# Side-chain changes in a minibinder against a yippee-like protein

An arginine projects from an exposed strand of the target, Protein yippee-like from Pentapetalae, offering a binder a charged tip, a long stem to pack against and a backbone to pair with. All structures and binding effects described here come from computation, and none has been measured.

Target sequence: MDNMISISPRLYACYNCHNHVALHDDIVSKTFRVLAIRRLAHHGRAFLFSHVMNVVTGIVHEQQMLTGLHRVAEVSCSDCGEVLGWTYEKAYEETQKYKEGKTVLEKFKIVKDNW

The starting minibinder, 81 residues long: MTVKSVKKAMREFLAAVRADAKEIFKKEPKDFKLFMKLVKKMLRSMLKQVKEALAKGEEPDFHLPVVLDLKDAKQLVRANQ

A model of the two together, with the target as the first chain:
């Protein structure tokens, strides 16, 4: 299952500084919709990745979501500090445990690279 | 941040979720209605918290975005029937 036809991986990069943060082949869900209220209220799509790179994890917080309680932390670009999304440390509902250890990146915060 | 800007983002989020849910539940109109009721209830609860924080002169304590993975939509309805 690790065989790829392409020898050059398709990448996503930080929209602000183009640091490489994820591989396209690591996407496990493209169906997230996000409403963020922290600094500026906005909405958009997001991808769930099994692995991300070159990010810094922030303080873990509990958040009650429509699908139950989760422990999550912001992830930021390691080079420029832009917040790109969050990672799931724990999902308390059994149906949500597929998210644990995985990271959501907001689509408008990443750009395609090496496609 | 203002209540108006939050309401605008919530309306846009809700409209986007509604469009996706129409496709997911196109053959289950009762489940569509329940799903949208659950999403609206969550948004109303969050709006209340935003208003309370702003009335105190505080930033709302939402370190995390409100999120919905639409793969979970049918499971969410089933859990709430």
């Amino acid at each position: 299952m690790d065989n790829m036809i392409s020898i050059s991986p398709r990448l996503y990069a930080c929209y602000n500084c183009h640091n490489h943060v994820a591989l396209h082949d690591d996407i496990v869900s493209k169906t997230f919709r996000v409403l963020a209220i922290r600094r500026l209220a906005h909405h958009g799509r997001a991808f769930l990745f099994s692995h991300v790179m070159n990010v810094v994890t922030g303080i873990v917080h509990e958040q009650q979501m429509l699908t139950g309680l989760h422990r999550v932390a912001e992830v930021s670009c390691s080079d420029c500090g832009e917040v790109l999304g969050w990672t799931y440390e724990k999902a308390y509902e059994e149906t949500q445990k597929y998210k644990e250890g995985k990271t959501v990146l907001e689509k408008f915060k990443i750009v395609k690279d090496n496609w | 941040m203002t209540v108006k800007s939050v309401k605008k983002a919530m309306r846009e989020f809700l409209a986007a979720v509604r469009a996706d849910a129409k496709e997911i539940f196109k053959k289950e109109p009762k489940d569509f209605k329940l799903f949208m009721k659950l999403v609206k209830k969550m948004l109303r609860s969050m709006l209340k918290q935003v208003k309370e924080a702003l009335a105190k002169g505080e930033e709302p304590d939402f370190h995390l975005p409100v999120v919905l993975d639409l793969k979970d939509a049918k499971q969410l309805v089933r859990a709430n029937q």

That arginine is target Arg33. The binder pairs its strand with the backbone of target Arg33 and Leu35, rests its first two helices alongside, and reaches target Tyr98 and Lys99 with its third. Each trial applies binder mutations to the running best, initially this design, and is compared with it.

## Trial 1: H63K

Binder His63, in the loop before the strand, rests against target His61. Computed binding holds level. Lysine keeps that contact, suggesting that it does not require a ring.

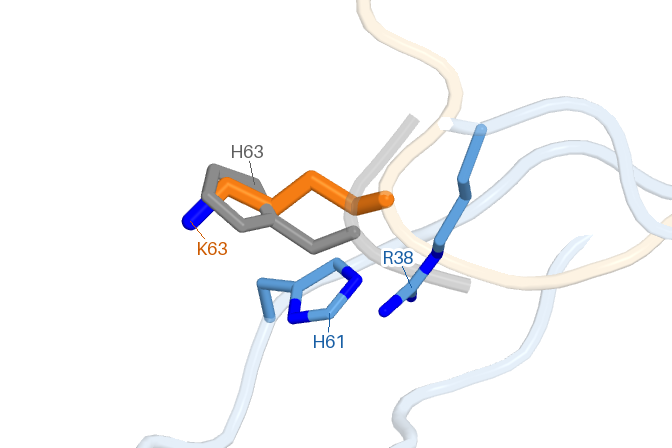
H63K beside target Arg38 and His61, with the old side chain gray, the new one orange and target residues blue. The close-ups each come from a single predicted structure, whose polar contacts are dashed; the text goes by what most predictions agree on, which may be fewer bonds.

## Trial 2: D20E+M46L

In the binder's first helix, Asp20 forms salt bridges with target Arg33 and Arg45; in its second, Met46 touches target Ile37. The predicted effect is neutral. Leucine preserves the hydrophobic contact, while the longer glutamate pairs only with target Arg33.

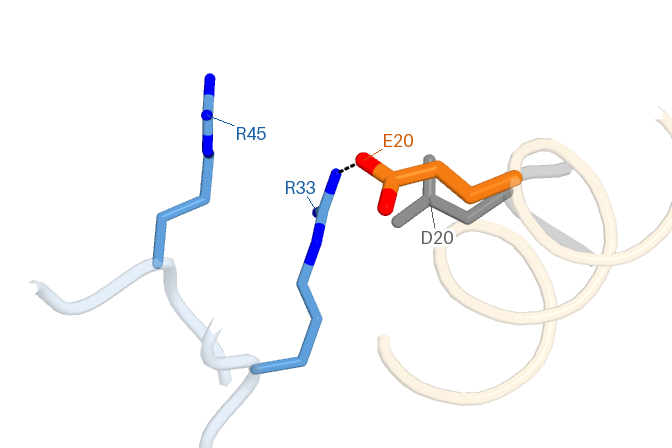
D20E with target Arg33 and Arg45.

## Trial 3: H63G

Glycine removes the binder side chain that meets target His61. The prediction hardly moves, so the starting design remains the running best. Binder Gly63 hydrogen-bonds through its backbone to target Arg38, and the histidine appears dispensable.

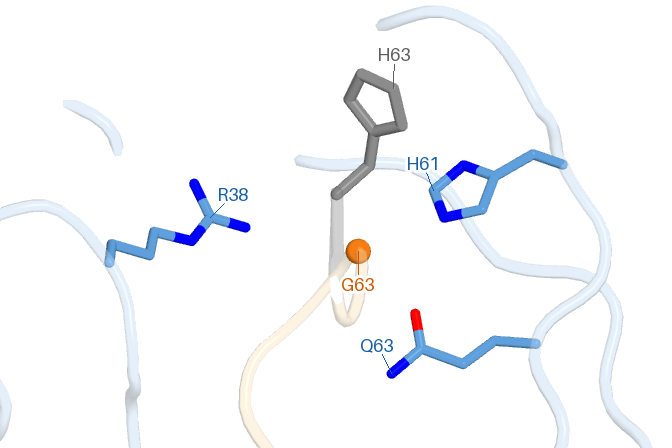
H63G near target Arg38, His61 and Gln63.

## Trial 4: V67P

Val67, on the binder's strand, sits against target Val34, Met65 and Trp86. The result is a predicted gain, and V67P is carried forward. Proline contacts target Phe32, Met65 and Trp86. Its ring may suit these aromatic neighbours while holding the backbone in a favorable shape.

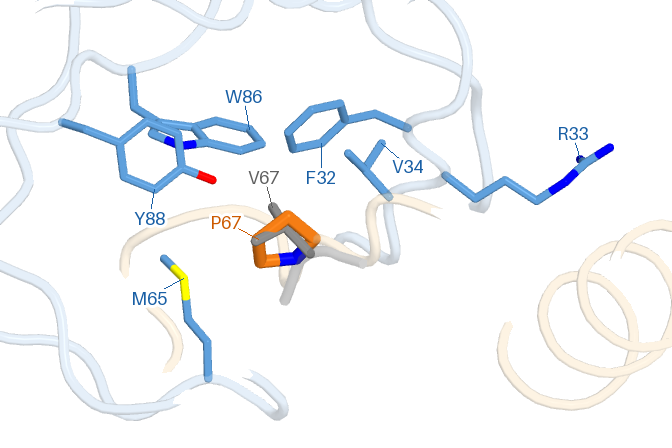
V67P among target Phe32, Val34, Met65 and Trp86.

## Trial 5: E12Y+L68Q

Binder Glu12, in the first helix, grazes target His43, and binder Leu68 pairs backbones with target Arg33. Computed binding goes down sharply. The tyrosine adds little contact, but the binder shifts, and its Gln68 pairs with target Thr31 instead. A polar residue here may disturb the alignment of the strands, though neither mutation is tested alone.

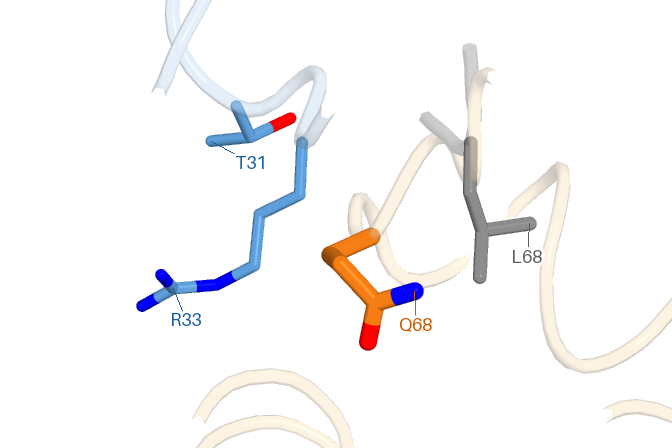
L68Q near target Thr31 and Arg33, with the old binder overlaid on the new pose.

## Trial 6: M10Y+H63Y

Met10, in the binder's first helix, touches target Leu35, while binder His63 now meets target His61 and Arg38. The predicted effect is negative. Binder Tyr10 keeps its partner, and Tyr63 reaches target Val34, Ala36 and Trp86. Binder Leu64 loses target Gln63 and Val72, so the larger ring next door may be displacing it.

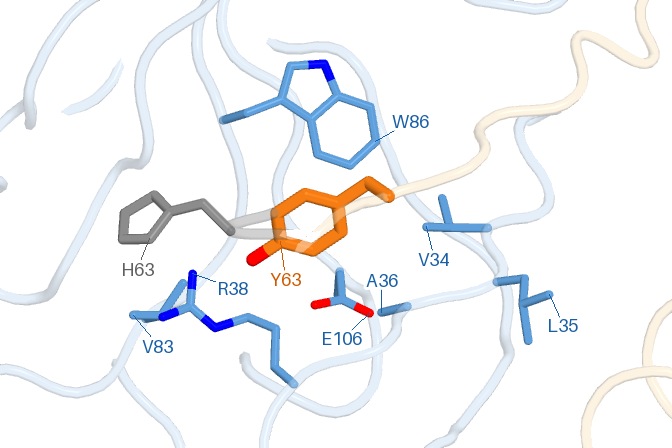
H63Y near target Val34, Ala36, Arg38 and Trp86, with the old binder overlaid on the new pose.

## Trial 7: P65M

Pro65 begins the binder's strand, against target Ala36 and Trp86. Replacing it brings a predicted loss. Methionine extends toward target Phe32, Val34, Trp86, Tyr88 and Val104, and the binder moves. Reaching this hydrophobic cluster may cost a better fit elsewhere.

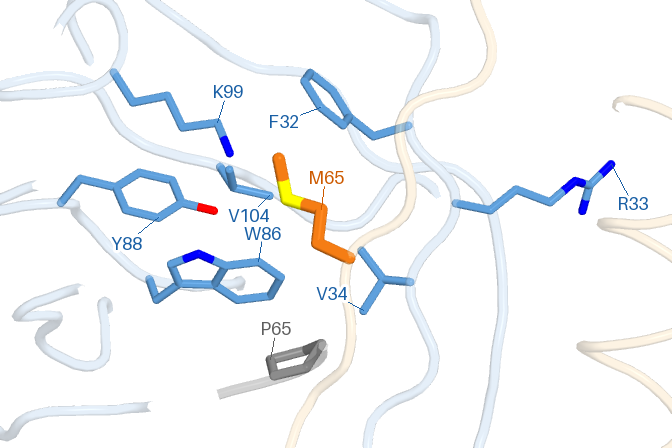
P65M among target Phe32, Trp86, Tyr88 and Val104, with the old binder overlaid on the new pose.

## Trial 8: L64W+D69V

Binder Leu64, in the loop, lies against target His61, Gln63, Val72, Glu74 and Trp86. Asp69, ending the binder's strand, hydrogen-bonds to target Ser29 and Thr31. A large predicted loss follows. Tryptophan leaves the leucine's patch and pairs backbones with target Leu35, while valine's side chain cannot hydrogen-bond. Either change could be responsible.

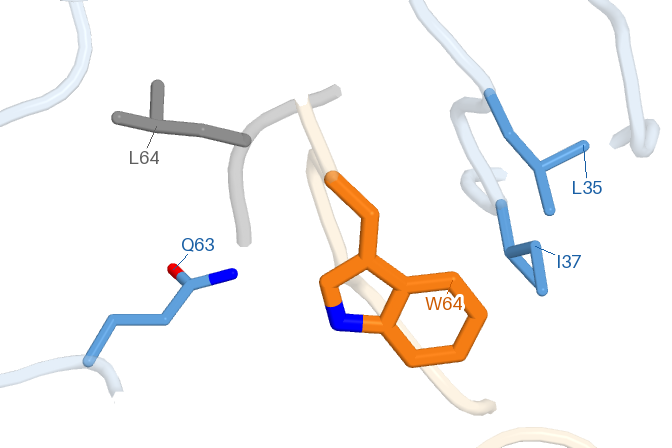
L64W near target Leu35, Ile37 and Gln63, with the old binder overlaid on the new pose.

## Trial 9: P65M+K71A

Binder Pro65 touches target Ala36 and Trp86, and Lys71, in the binder's third helix, hydrogen-bonds to the backbone of target Val28. The predicted effect is strongly negative. Methionine again reaches the hydrophobic cluster in a shifted pose, and alanine finds no lasting partner. The loss exceeds that of P65M alone, suggesting that the lysine helps.

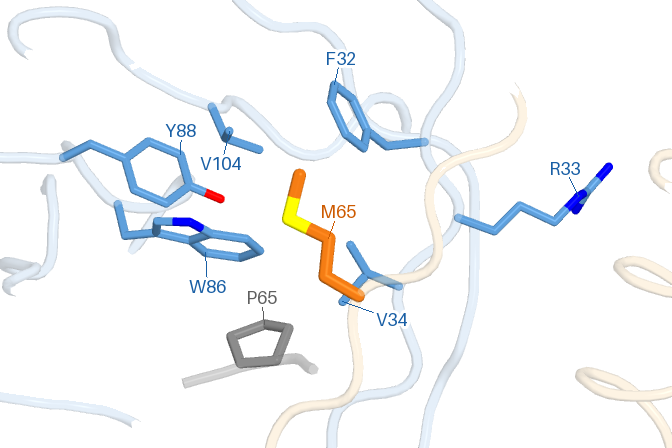
P65M among target Phe32, Val34, Trp86 and Val104, with the old binder overlaid on the new pose.

## Trial 10: L76Y

Leu76, in the binder's third helix, leans on target Leu66 and Thr67. Computed binding falls steeply. Tyrosine retains only target Leu66 and the binder is repositioned, probably because the ring is too bulky for this spot.

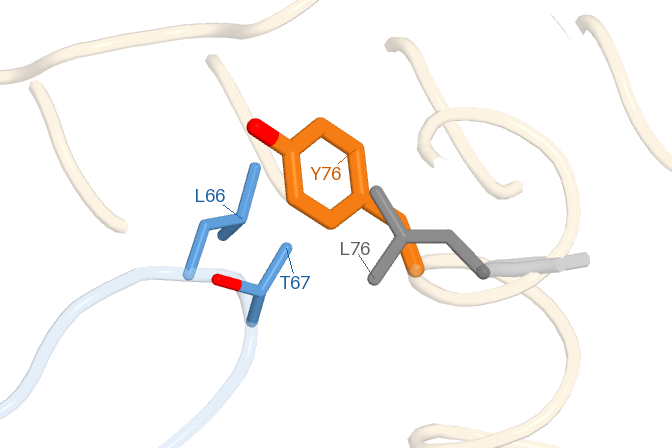
L76Y with target Leu66 and Thr67.

## Trial 11: V66Y+D69V+K71H

Binder Val66 pairs backbones with target Leu35, binder Asp69 bonds to target Ser29 and Thr31, and binder Lys71 to target Val28. The predicted loss is large. The variant cannot be placed reliably on the target, so its contacts are unknown. Adding bulk to the strand while removing polar anchors is a plausible cause.

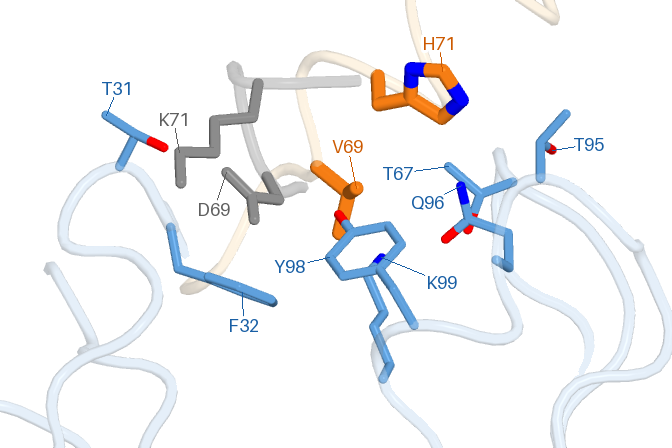
D69V+K71H near target Thr31, Phe32 and Tyr98, with the variant overlaid on the earlier pose.

## Trial 12: L70M

Leu70 opens the binder's third helix, pairing backbones with target Thr31 and touching target Arg33. Computed binding is essentially unchanged. Methionine keeps the backbone bond but leaves the arginine, which binder Val17 now contacts, perhaps in compensation.

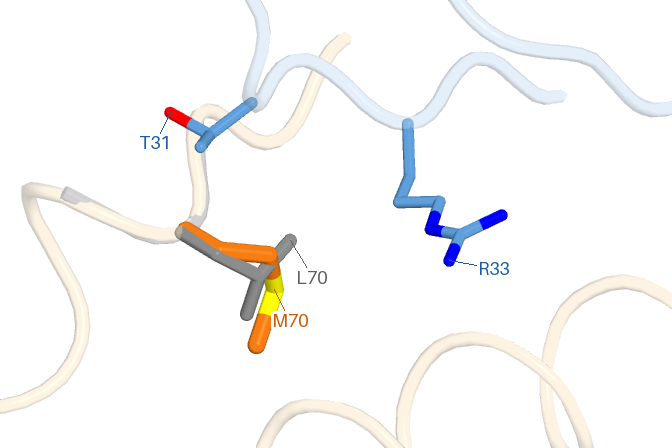
L70M with target Thr31 and Arg33.

## Trial 13: L43H

In the binder's second helix, Leu43 only brushes target Leu35. Computed binding goes down. Histidine makes fuller contact there, while binder Leu64 loses target Gln63. These contacts offer no clear explanation; a polar ring may simply suit hydrophobic surroundings poorly.

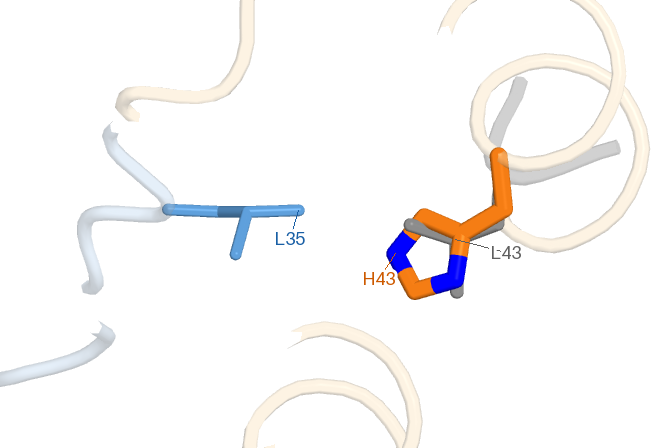
L43H beside target Leu35.

## Trial 14: M10Q+P65M+L68I

Binder Met10 touches target Leu35, binder Pro65 meets target Ala36 and Trp86, and binder Leu68 pairs with target Arg33. Computed binding goes up, and all three mutations join the running best.

Glutamine keeps the existing contact, and isoleucine adds target Leu66 while preserving the backbone pairing. This time binder Met65 stays by target Ala36 and Trp86 and also engages target Gln63. Its effect apparently depends on the accompanying mutations, and no single change can take the credit.

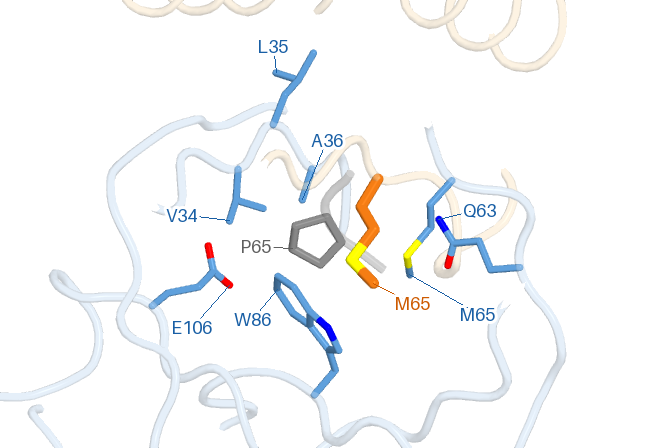
P65M with target Ala36, Gln63 and Trp86.

## Trial 15: F62P+D69N

Phe62, in the binder's loop, now lies against target Arg38, and binder Asp69 bonds to target Ser29 and Thr31. The predicted effect is positive, and both mutations are kept. Proline holds the same contact, while asparagine retains both bonds and adds one to target Tyr98. A stiffer loop, a fuller hydrogen-bond network or both may contribute.

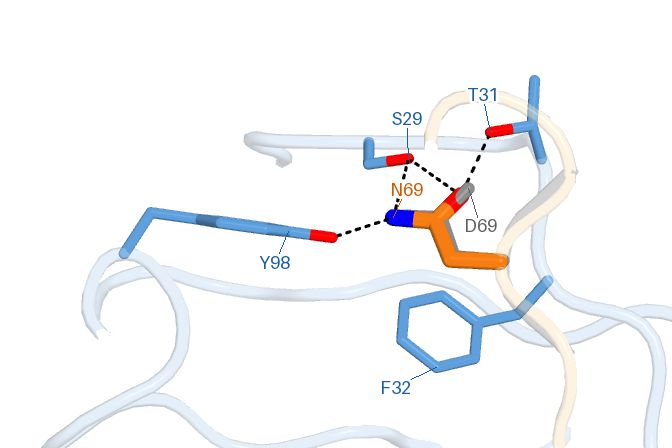
D69N among target Ser29, Thr31, Phe32 and Tyr98.

## Trial 16: M1V+I68W

Met1, at the binder's tip, touches target Ile37 and Leu40; binder Ile68 meets target Arg33 and Leu66. Together the mutations give a large predicted loss. Valine loses target Ile37. Tryptophan keeps its partners, but binder Val17 and Leu70 both lose target Arg33, hinting that the large ring disrupts packing around the arginine.

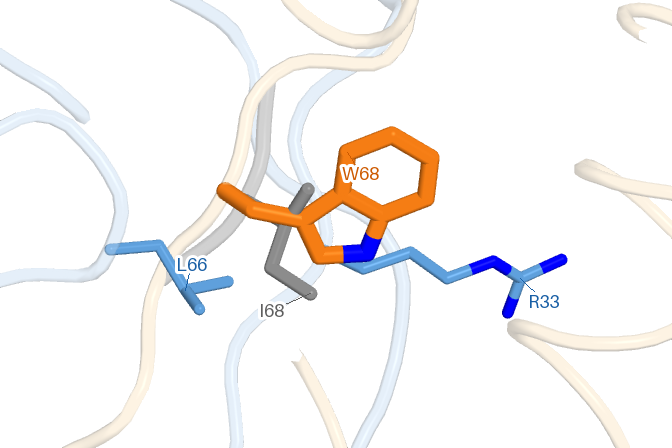
I68W with target Arg33 and Leu66.

## Trial 17: M42L+V66I+N69T

Met42, in the binder's second helix, covers target Met65 and Leu66. Binder Val66 pairs with target Leu35, and binder Asn69 bonds to target Ser29, Thr31 and Tyr98. Computed binding drops far below that of the running best. Isoleucine preserves the pairing, but leucine loses target Met65 and threonine bonds only to target Thr31. Shorter reach at either position could explain the drop.

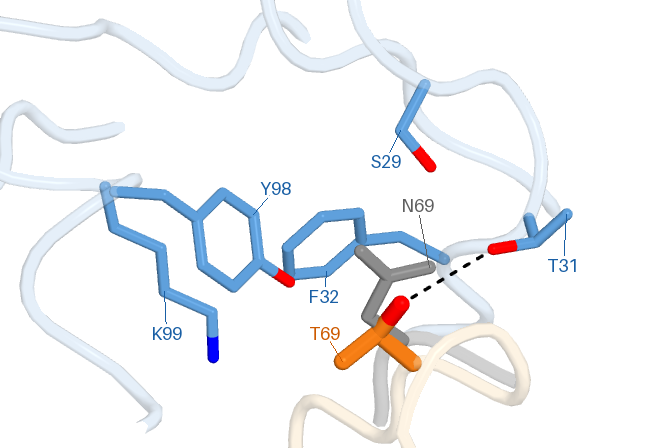
N69T among target Ser29, Thr31, Phe32 and Tyr98.

## Trial 18: A9S+E12R+L70I

In the binder's first helix, Ala9 touches target Leu40 and Glu12 now bonds to target His43; binder Leu70 meets target Thr31 and Arg33. The predicted effect is negligible, and the running best stands. Serine and arginine bond to the backbones of target Leu40 and Ala41 respectively, while isoleucine keeps the pairing with target Thr31. The new bonds may merely replace bonds to water.

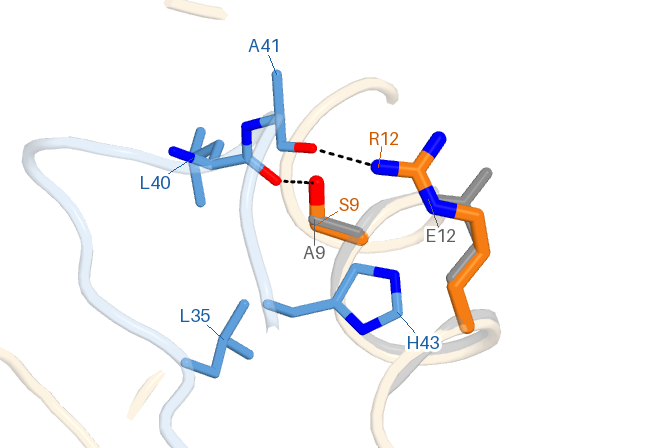
A9S+E12R near target Leu40, Ala41 and His43.

## Trial 19: D61M+I68Q

Asp61, in the binder's loop, skims target Ile37, and binder Ile68 meets target Arg33 and Leu66. The outcome is a large predicted loss. Methionine reaches target Glu74, and glutamine pairs with target Thr31 as the binder shifts. The same switch occurs in trial 5, making glutamine the likelier cause.

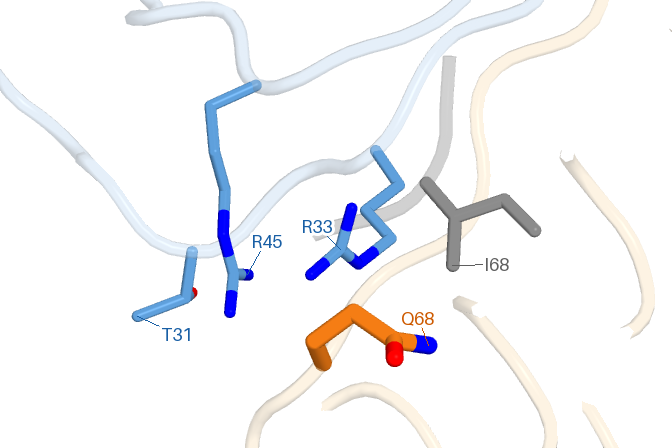
I68Q near target Thr31, Arg33 and Arg45, with the old binder overlaid on the new pose.

## The overall best design

The design from trial 15 ranks highest. It carries M10Q+F62P+P65M+V67P+L68I+D69N, and its predicted binding is far better than that of the start.

Final sequence: MTVKSVKKAQREFLAAVRADAKEIFKKEPKDFKLFMKLVKKMLRSMLKQVKEALAKGEEPDPHLMVPINLKDAKQLVRANQ

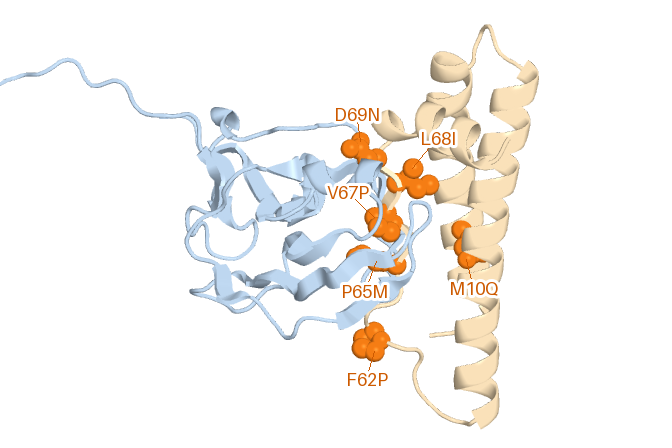
The final complex, with the target pale blue, the binder pale orange and side chains that differ from the start as orange spheres.

## What this target wants from a binder

The predictions favor a binder whose backbone, at positions 64, 66, 68 and 70, pairs with target Ile37, Leu35, Arg33 and Thr31. Along this stretch they favor proline at 67, against target Met65 and Trp86, the only gain traced to a single mutation. Combined mutations point to a medium-sized aliphatic residue at 68, and to asparagine or aspartate at 69 for bonding to target Ser29 and Thr31. Methionine at binder position 65 is favored only alongside M10Q+L68I.

Around the strand, the best model surrounds target Arg33 with binder Phe13, Val17 and an acidic residue at 20, and covers target Leu66 with binder Met42 and Leu76. Binder Asp72 pairs with target Lys99, and lysine appears useful at binder position 71. There is some freedom at binder position 63, which accepts lysine or glycine, and at 70, which accepts methionine or isoleucine.

The predictions disfavor tyrosine at binder position 76 and histidine at 43. On the less direct evidence of combined mutations, they also argue against glutamine or tryptophan at 68, valine or threonine at 69, and large aromatic rings at 63, 64 or 66. Above all, they favor side chains that fit while leaving the paired strands in place.